The target was universal stress protein F from Alphaproteobacteria, possibly a single domain of it. The site was a largely helical, charge-rich surface bordered by loops and a short stretch of strand, and the binder was a 116-residue nanobody.

Target sequence: MATKILLPIDHTDDRSWKLALPVALEQAKFYGAELHAVAVIPEIILLPNLPANYGAGAKDHVRNAVQAILDHGNASDVQVHVEEGSVYREILKLAYKDGFDLIVMASTKGDFPNYEIGPNLARVVRNAHCTVMVVRDQSR

Starting nanobody: QVQLQESGGGLVQPGGSLRLSCAASGDIDDIRDMGWYRQSPGKQRELVATINYHGNTNHVYSVKGRFTISRENAKNAWYLQMNSLKPEDTGVYYCHALAYDGEDSWGQGTQVTVSS

Folding the sequences together gives this model.
């Protein structure tokens, strides 16, 4: 029985939320659970010659983009987290530290014809302390 | 990377007490679980006690009631209070950290010797 649900979102790839956001909302409604979103900015985006405050501006842009996604999905009250680092590590860390008991994540179908899962999803599933629900695109 | 440094080992008589300390440095925000293991001569390394990020502890049966693991977040440290020591507790005690991604880190060990 879920009480806190975490939904990773990549604002640059609508496959990460198009199907997973409605599923996460249904799970949250069914259990009466809190729904939170997380976006991760890879550290490689922080170039060594950039101004000291450039990272803060990048986080604000991502937060605004994720908020816009949530607003269009009738999920304006979802709490948004923006983290810096390795995508799978920051998802795992937030889920454990803040007591999430369900992670809802899209399976990026991509160019893989055999339903392979992406590397971030694989690592989250392998190491998560809690239930991971993988949302697949069933259209063919 | 996480670096771990143990201290507090030594020689003690049966029934005595020691407190082991582990100080962590480096990528300490990556640590999920902390713990202590020990290795007696001629035996494999075995778990003694763990404490996770949320403060939940586990102690193996042979030390329950005698040993207590604890943590001090402000110092990035955890401790093993060892009371009522027995000769069977003699061994090298290793500090251990488990990262959120499953990576293990170990200290170099500290000797605990319980003899009359």

All structures and binding effects described here were computed rather than measured. Residues are numbered sequentially along each chain, not by an antibody scheme.

At the start, the nanobody's CDR1 loop placed Asp30 in a salt bridge with the target's Lys93 and Arg32 against its Tyr96. In CDR2, Asn52 hydrogen-bonded to Tyr96, while Tyr53 and His54 rested on the target's Tyr96 and Lys97. In CDR3, Tyr100 lay across the target's Leu92, Lys93, Tyr96 and Lys97, and Asp101 paired with its Arg89. Each trial made substitutions in the best nanobody so far, called the reference, and was compared with it.

In trial 1, Asp29Asn + Arg32Phe, placed in the starting reference, shifted predicted binding very unfavorably. Both positions lay in CDR1, where Asp29 had grazed the target's Lys93 and Lys97 and Arg32 had leaned on its Tyr96. The variant had no reliable pose. Removing a negative charge near lysines, or exchanging a flexible arginine for a rigid ring, could have been responsible.

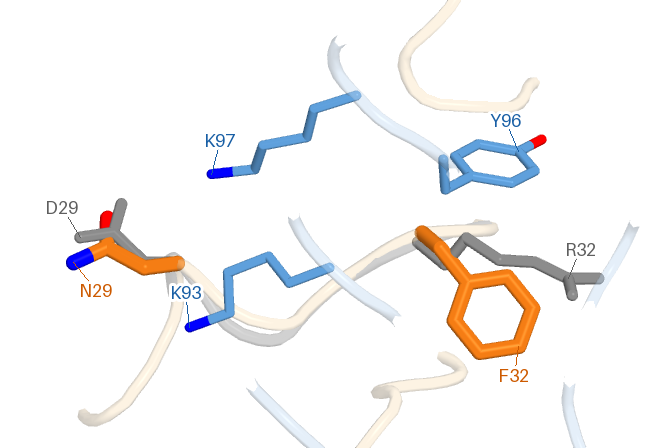
Asp29Asn + Arg32Phe laid onto the reference pose near Lys93, Tyr96 and Lys97, with old side chains gray, new ones orange and target residues blue. Each close-up shows one of several predicted models, with close polar atoms joined by dashes; the text counts only contacts that most of the models share.

With Arg32Val + Asn52Phe, in trial 2, the binder was predicted to hold the target far less firmly. Both original residues had met the target's Tyr96. Valine lacks arginine's reach, and phenylalanine cannot make asparagine's side-chain hydrogen bond, so support for Tyr96 may have suffered on two sides. No trustworthy pose emerged to confirm this.

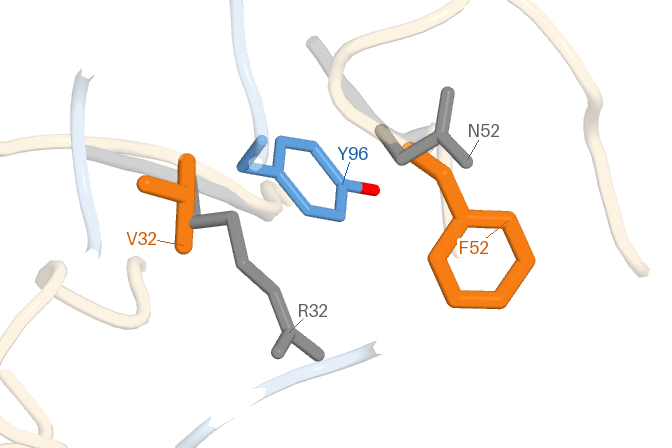
Arg32Val + Asn52Phe laid onto the reference pose beside the target's Tyr96.

Trial 3 carried Asp30Gln + Tyr53Trp and roughly matched the reference in computed binding. Gln30 gave up the salt bridge to the target's Lys93 but lay against its Arg89 and hydrogen-bonded to its Glu90. Trp53 covered Tyr96 and Lys97 as tyrosine had. Position 30 apparently could do without a charge, but the reference stayed unchanged.

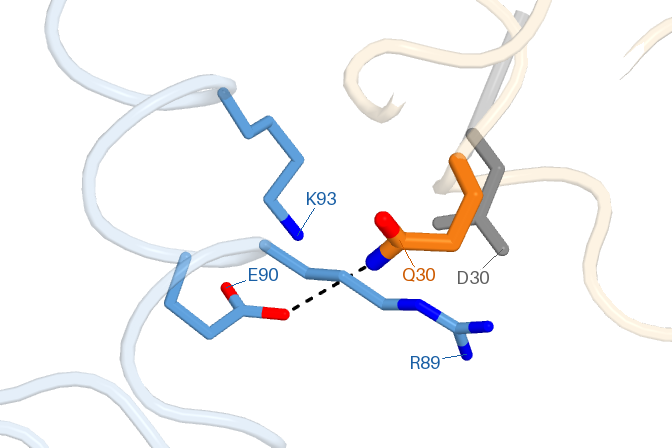
Asp30Gln with the target's Arg89, Glu90 and Lys93.

In trial 4, Arg32Gln + Tyr100Phe shifted predicted binding unfavorably. Glutamine shortened and neutralized the side chain that had rested on the target's Tyr96, while phenylalanine removed the hydroxyl from the CDR3 ring spanning its helix. The pose was too uncertain to reveal new contacts or separate the two effects.

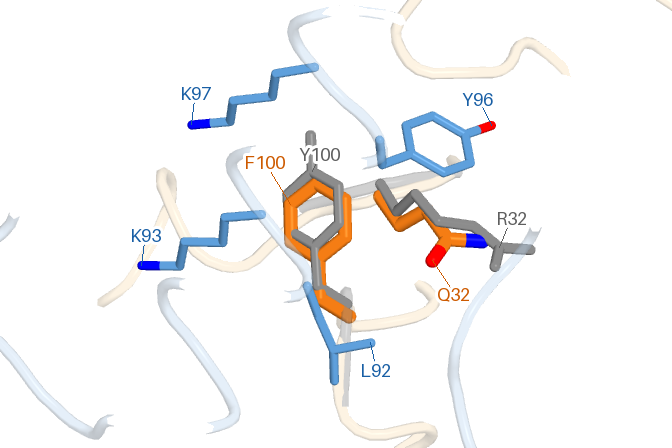
Arg32Gln + Tyr100Phe with the target's Leu92, Lys93, Tyr96 and Lys97.

With Asp30Ile + Asp33Leu, in trial 5, the modelled binder held the target much less firmly. Asp30 had paired with the target's Lys93, whereas Asp33 had only brushed its Tyr96, and the variant could not be placed with confidence. Isoleucine offers no polar replacement for a salt bridge, and Asp33 may have helped shape CDR1.

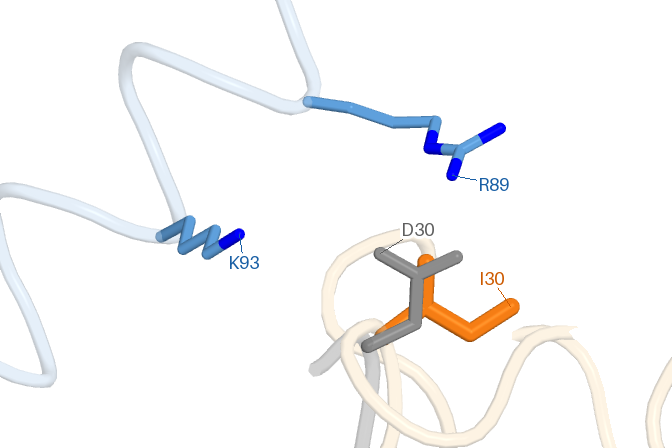
Asp30Ile with the target's Arg89 and Lys93.

Trial 6, carrying Arg32Asn + Tyr100Phe, fell far below the reference in predicted binding, again without a dependable pose. It differed from trial 4 only at position 32, where asparagine is shorter than glutamine. The larger loss suggested that reach toward the target's Tyr96 mattered there.

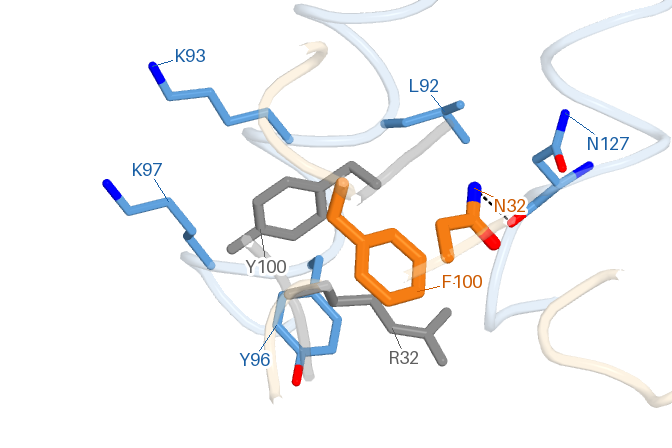
Arg32Asn + Tyr100Phe with the target's Leu92, Lys93, Tyr96, Lys97 and Asn127.

In trial 7, Asp30Tyr + Tyr53Met left predicted binding about where it was. Tyr30 lost the salt bridge but spread over the target's Arg89, Glu90 and Lys93, hydrogen-bonding to Glu90 and the backbone of Ser86. The binder's Asp27 also gained a salt bridge to Arg89, and its Asp29 backbone bonded to Lys93. However, Met53 only skimmed the target's Tyr96, and Tyr100 left Lys97. Gains and losses may have cancelled, and neither substitution was kept.

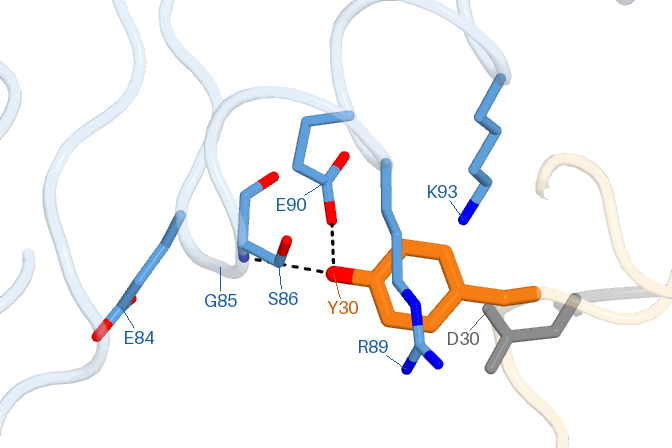
Asp30Tyr with the target's Glu84, Gly85, Ser86, Arg89, Glu90 and Lys93.

With Asp27Arg + Asp101Gly, in trial 8, the binder was predicted to hold the target more firmly, and this became the reference. In CDR1, Asp27 had made no consistent contact, whereas Arg27 reached a salt bridge with Glu43 in a target loop. Gly101 surrendered the pairing with the target's Arg89, but its backbone hydrogen-bonded to Asn127, perhaps helped by glycine's flexibility. Together these changes seemed to outweigh two like-charge approaches, binder Arg27 to Arg89 and binder Asp30 to Glu90.

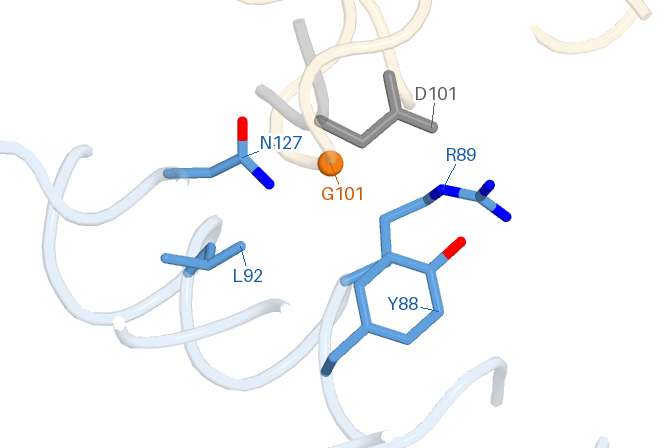
Asp101Gly with the target's Tyr88, Arg89, Leu92 and Asn127.

Trial 9 introduced Asp33Tyr + Tyr100Phe and greatly underperformed the new reference in computed binding. A bulky ring replaced an aspartate that had scarcely met the target's Tyr96, and the ring at 100 lost its hydroxyl. No credible pose resulted. As in trial 5, disturbance of CDR1 was possible, but the contacts could not establish it.

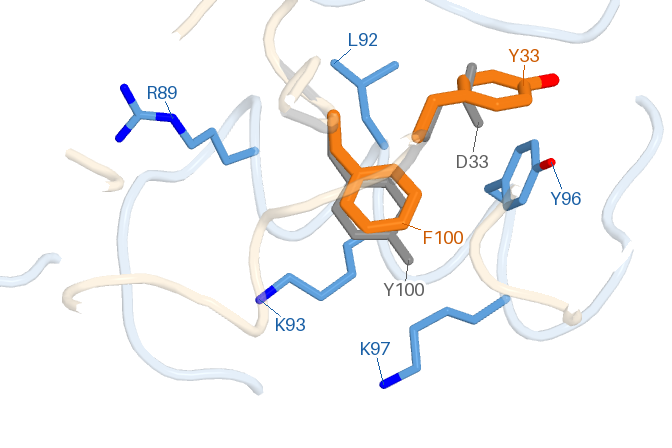
Asp33Tyr + Tyr100Phe with the target's Arg89, Leu92, Lys93, Tyr96 and Lys97.

In trial 10, Arg27Ile + Tyr100Leu shifted predicted binding sharply for the worse, leaving the pose unresolved. Isoleucine could not preserve the salt bridge to the target's Glu43, and leucine offered a smaller, branched surface where a flat ring had covered the helix from Leu92 to Lys97. Either loss might have sufficed.

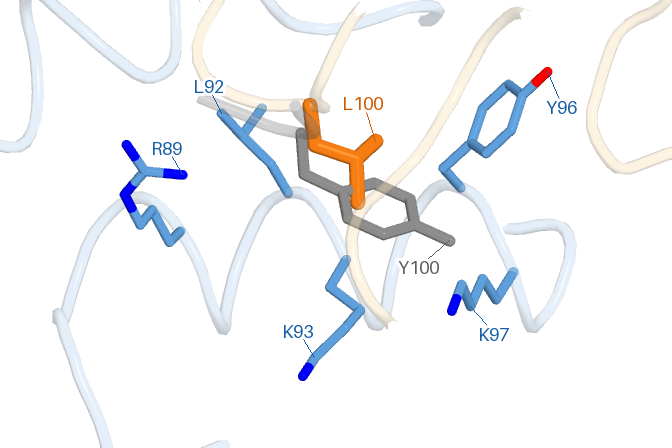
Tyr100Leu with the target's Arg89, Leu92, Lys93, Tyr96 and Lys97.

With Asp29Glu + Asp30Tyr, in trial 11, the modelled binder held the target about as firmly, and the reference stood. Tyr30 repeated its contacts from trial 7, replacing salt bridges that Asp30 made in this reference to the target's Arg89 and Lys93. Glu29 kept a backbone hydrogen bond to Lys93 but lost Asp29's salt bridges to Lys93 and Lys97, and Tyr100 slipped off Lys97. New packing and reduced repulsion apparently just balanced those losses.

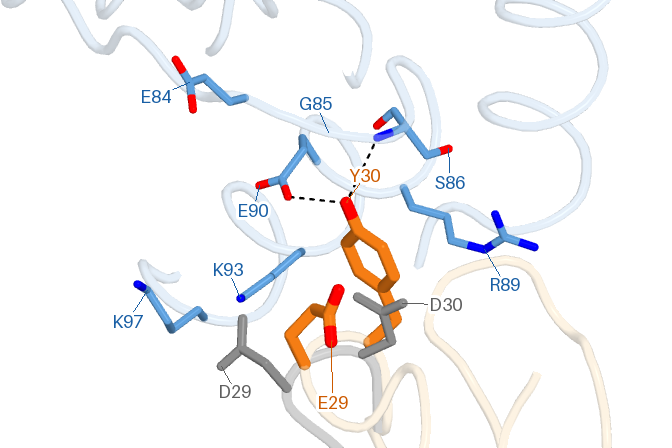
Asp29Glu + Asp30Tyr with the target's Glu84, Gly85, Ser86, Arg89, Glu90, Lys93 and Lys97.

Trial 12, carrying Asp30Tyr + Tyr100Phe, outperformed the reference in predicted binding and replaced it. Tyr30 packed along the target's Ser86, Arg89, Glu90 and Lys93, with hydrogen bonds to the Ser86 backbone and Glu90, the acid that Asp30 had faced. Phe100 kept Leu92, Lys93 and Tyr96 but released Lys97. The binder's Arg27 moved away from Arg89 and paired with Glu90, while its Asp29 lost Lys97 and approached Glu90.

Neither substitution could be credited alone. Still, Phe100 was evidently acceptable here, which cast suspicion on its partners at positions 32 and 33 in trials 4, 6 and 9.

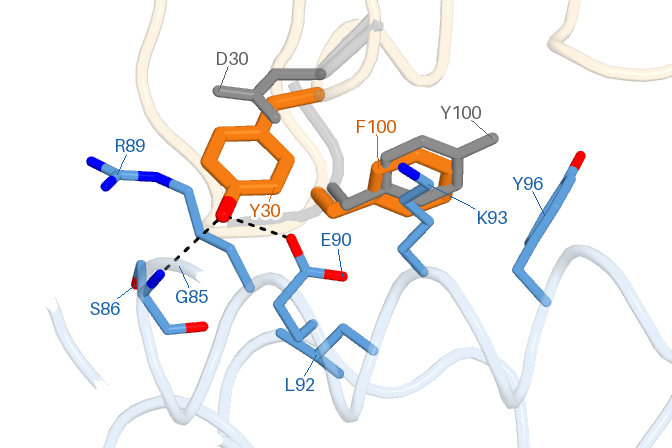
Asp30Tyr + Tyr100Phe with the target's Gly85, Ser86, Arg89, Glu90, Leu92, Lys93 and Tyr96.

In trial 13, Asp33Glu + Gly102Met shifted predicted binding very unfavorably. Glu33 lost even the light touch on the target's Tyr96, while Met102 in CDR3 packed against its Asn127, which glycine had only grazed. Elsewhere, the binder's Arg27 and Asp29 lost salt bridges to Glu90 and Lys93 respectively, and its His54 stopped packing on Lys97, although new hydrogen bonds involving backbone atoms appeared. The substitutions may have strained their loops, since the local contacts hardly explained so large a fall.

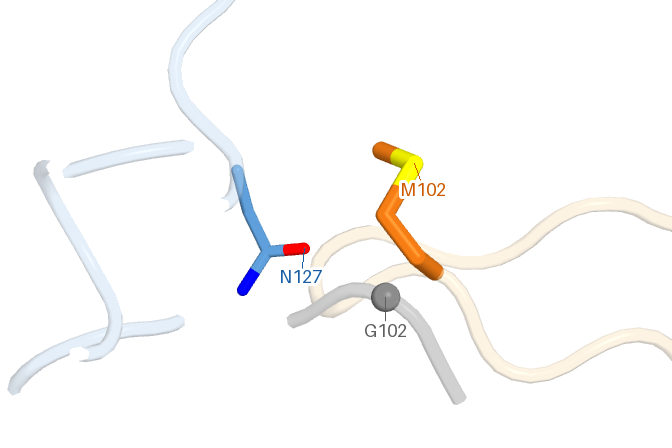
Gly102Met with the target's Asn127.

With Tyr30Asn + Tyr53Leu, in trial 14, the binder was expected to hold the target less firmly. Asn30 touched the target's Arg89 and hydrogen-bonded to Lys93 but reached neither Ser86 nor Glu90. Leu53 made only glancing contact with Tyr96 and Lys97, and neighboring His54 lost its hydrogen bond to the Tyr96 backbone and its packing on Lys97. Phe100 regained Lys97, but that apparently could not compensate for removing two broad rings.

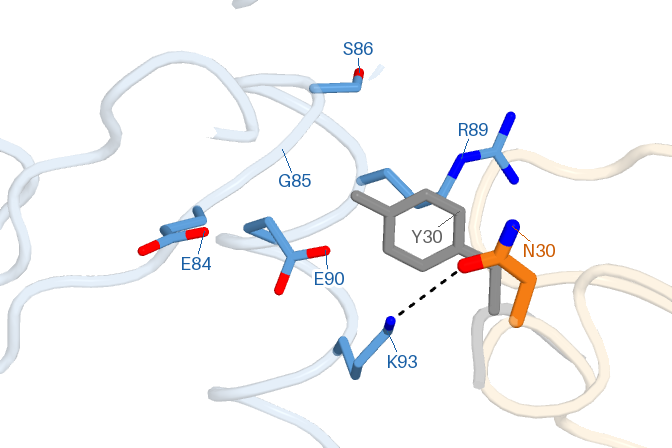
Tyr30Asn with the target's Glu84, Gly85, Ser86, Arg89, Glu90 and Lys93.

Trial 15 carried Asp29Glu + His54Phe and surpassed the reference in computed binding, taking its place. Glu29 exchanged a salt bridge with the target's Lys93 for a backbone hydrogen bond and no longer crowded its Glu90, though Arg27 also lost its pairing with Glu90. Phe54 gave up histidine's hydrogen bond to the Tyr96 backbone but still lay on Tyr96 and Lys97. A less polar ring may suit that tyrosine and the lysine's hydrocarbon stem, although relieved repulsion could also have contributed.

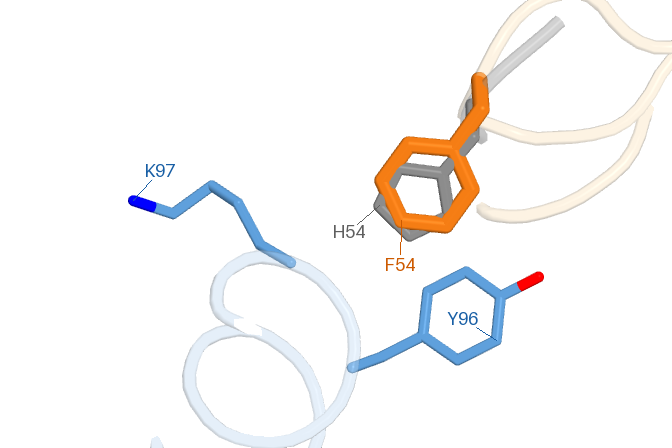
His54Phe with the target's Tyr96 and Lys97.

In trial 16, Arg27Met + Phe100Ala shifted predicted binding strongly downward. Methionine is long but lacks the charge that paired with the target's Glu43, and alanine removed the ring covering its Leu92, Lys93 and Tyr96. As in trial 10, changing both positions left no convincing pose.

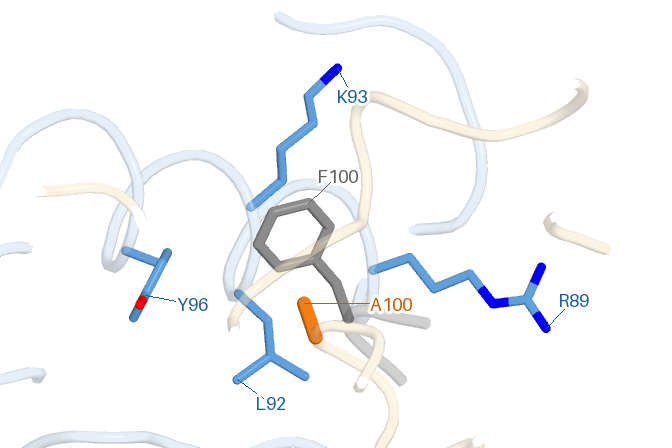
Phe100Ala with the target's Arg89, Leu92, Lys93 and Tyr96.

With Tyr30Ile + Phe100Leu, in trial 17, the modelled binder held the target far less firmly and could not be positioned reliably. Isoleucine lacked the hydroxyl for bonding to the target's Ser86 and Glu90, and leucine replaced the ring on its Leu92, Lys93 and Tyr96. Hydrophobic character alone seemed insufficient at one or both positions.

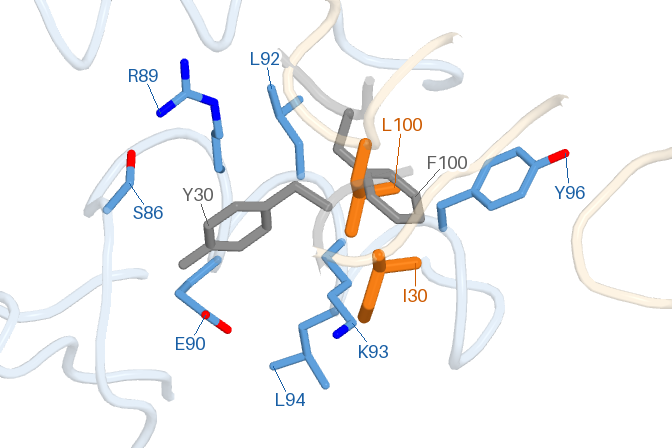
Tyr30Ile + Phe100Leu laid onto the reference pose near the target's Ser86, Arg89, Glu90, Leu92, Lys93, Leu94 and Tyr96.

The best design overall came from trial 15 and carried Asp27Arg + Asp29Glu + Asp30Tyr + His54Phe + Tyr100Phe + Asp101Gly. Its predicted binding was far better than the starting nanobody's, with moderate confidence in the modelled interface.

Final nanobody: QVQLQESGGGLVQPGGSLRLSCAASGRIEYIRDMGWYRQSPGKQRELVATINYFGNTNHVYSVKGRFTISRENAKNAWYLQMNSLKPEDTGVYYCHALAFGGEDSWGQGTQVTVSS

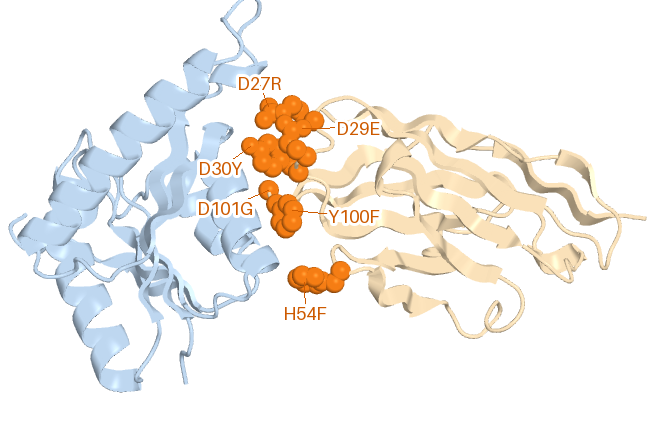
The whole final complex, with the target pale blue, the binder pale orange and side chains differing from the start as orange spheres.

Overall, the predictions favored aromatic rings along the target's helix. Binder position 30 did best with tyrosine, which combined packing on Arg89, Glu90 and Lys93 with hydrogen bonds to Ser86 and Glu90. Position 100 suited phenylalanine or tyrosine over Leu92, Lys93 and Tyr96. Against the target's Tyr96 and Lys97, the preferred residues were tyrosine or possibly tryptophan at 53 and phenylalanine at 54, with Arg32 also resting on Tyr96.

Around those rings, the predictions favored binder Arg27 reaching the target's Glu43, Glu29 with its backbone bonded to Lys93, and Gly101 offering its backbone to Asn127. The binder's Glu103, never varied, hydrogen-bonded to the target's Tyr88 and formed salt bridges with its Arg89 and Arg123.

Because every substitution was tested in a pair, the cautions remained inferences. The predictions argued against replacing the binder's Arg32 or Asp33, putting aliphatic side chains at 27, 30 or 100, giving up the ring at 53, or adding bulk at 102.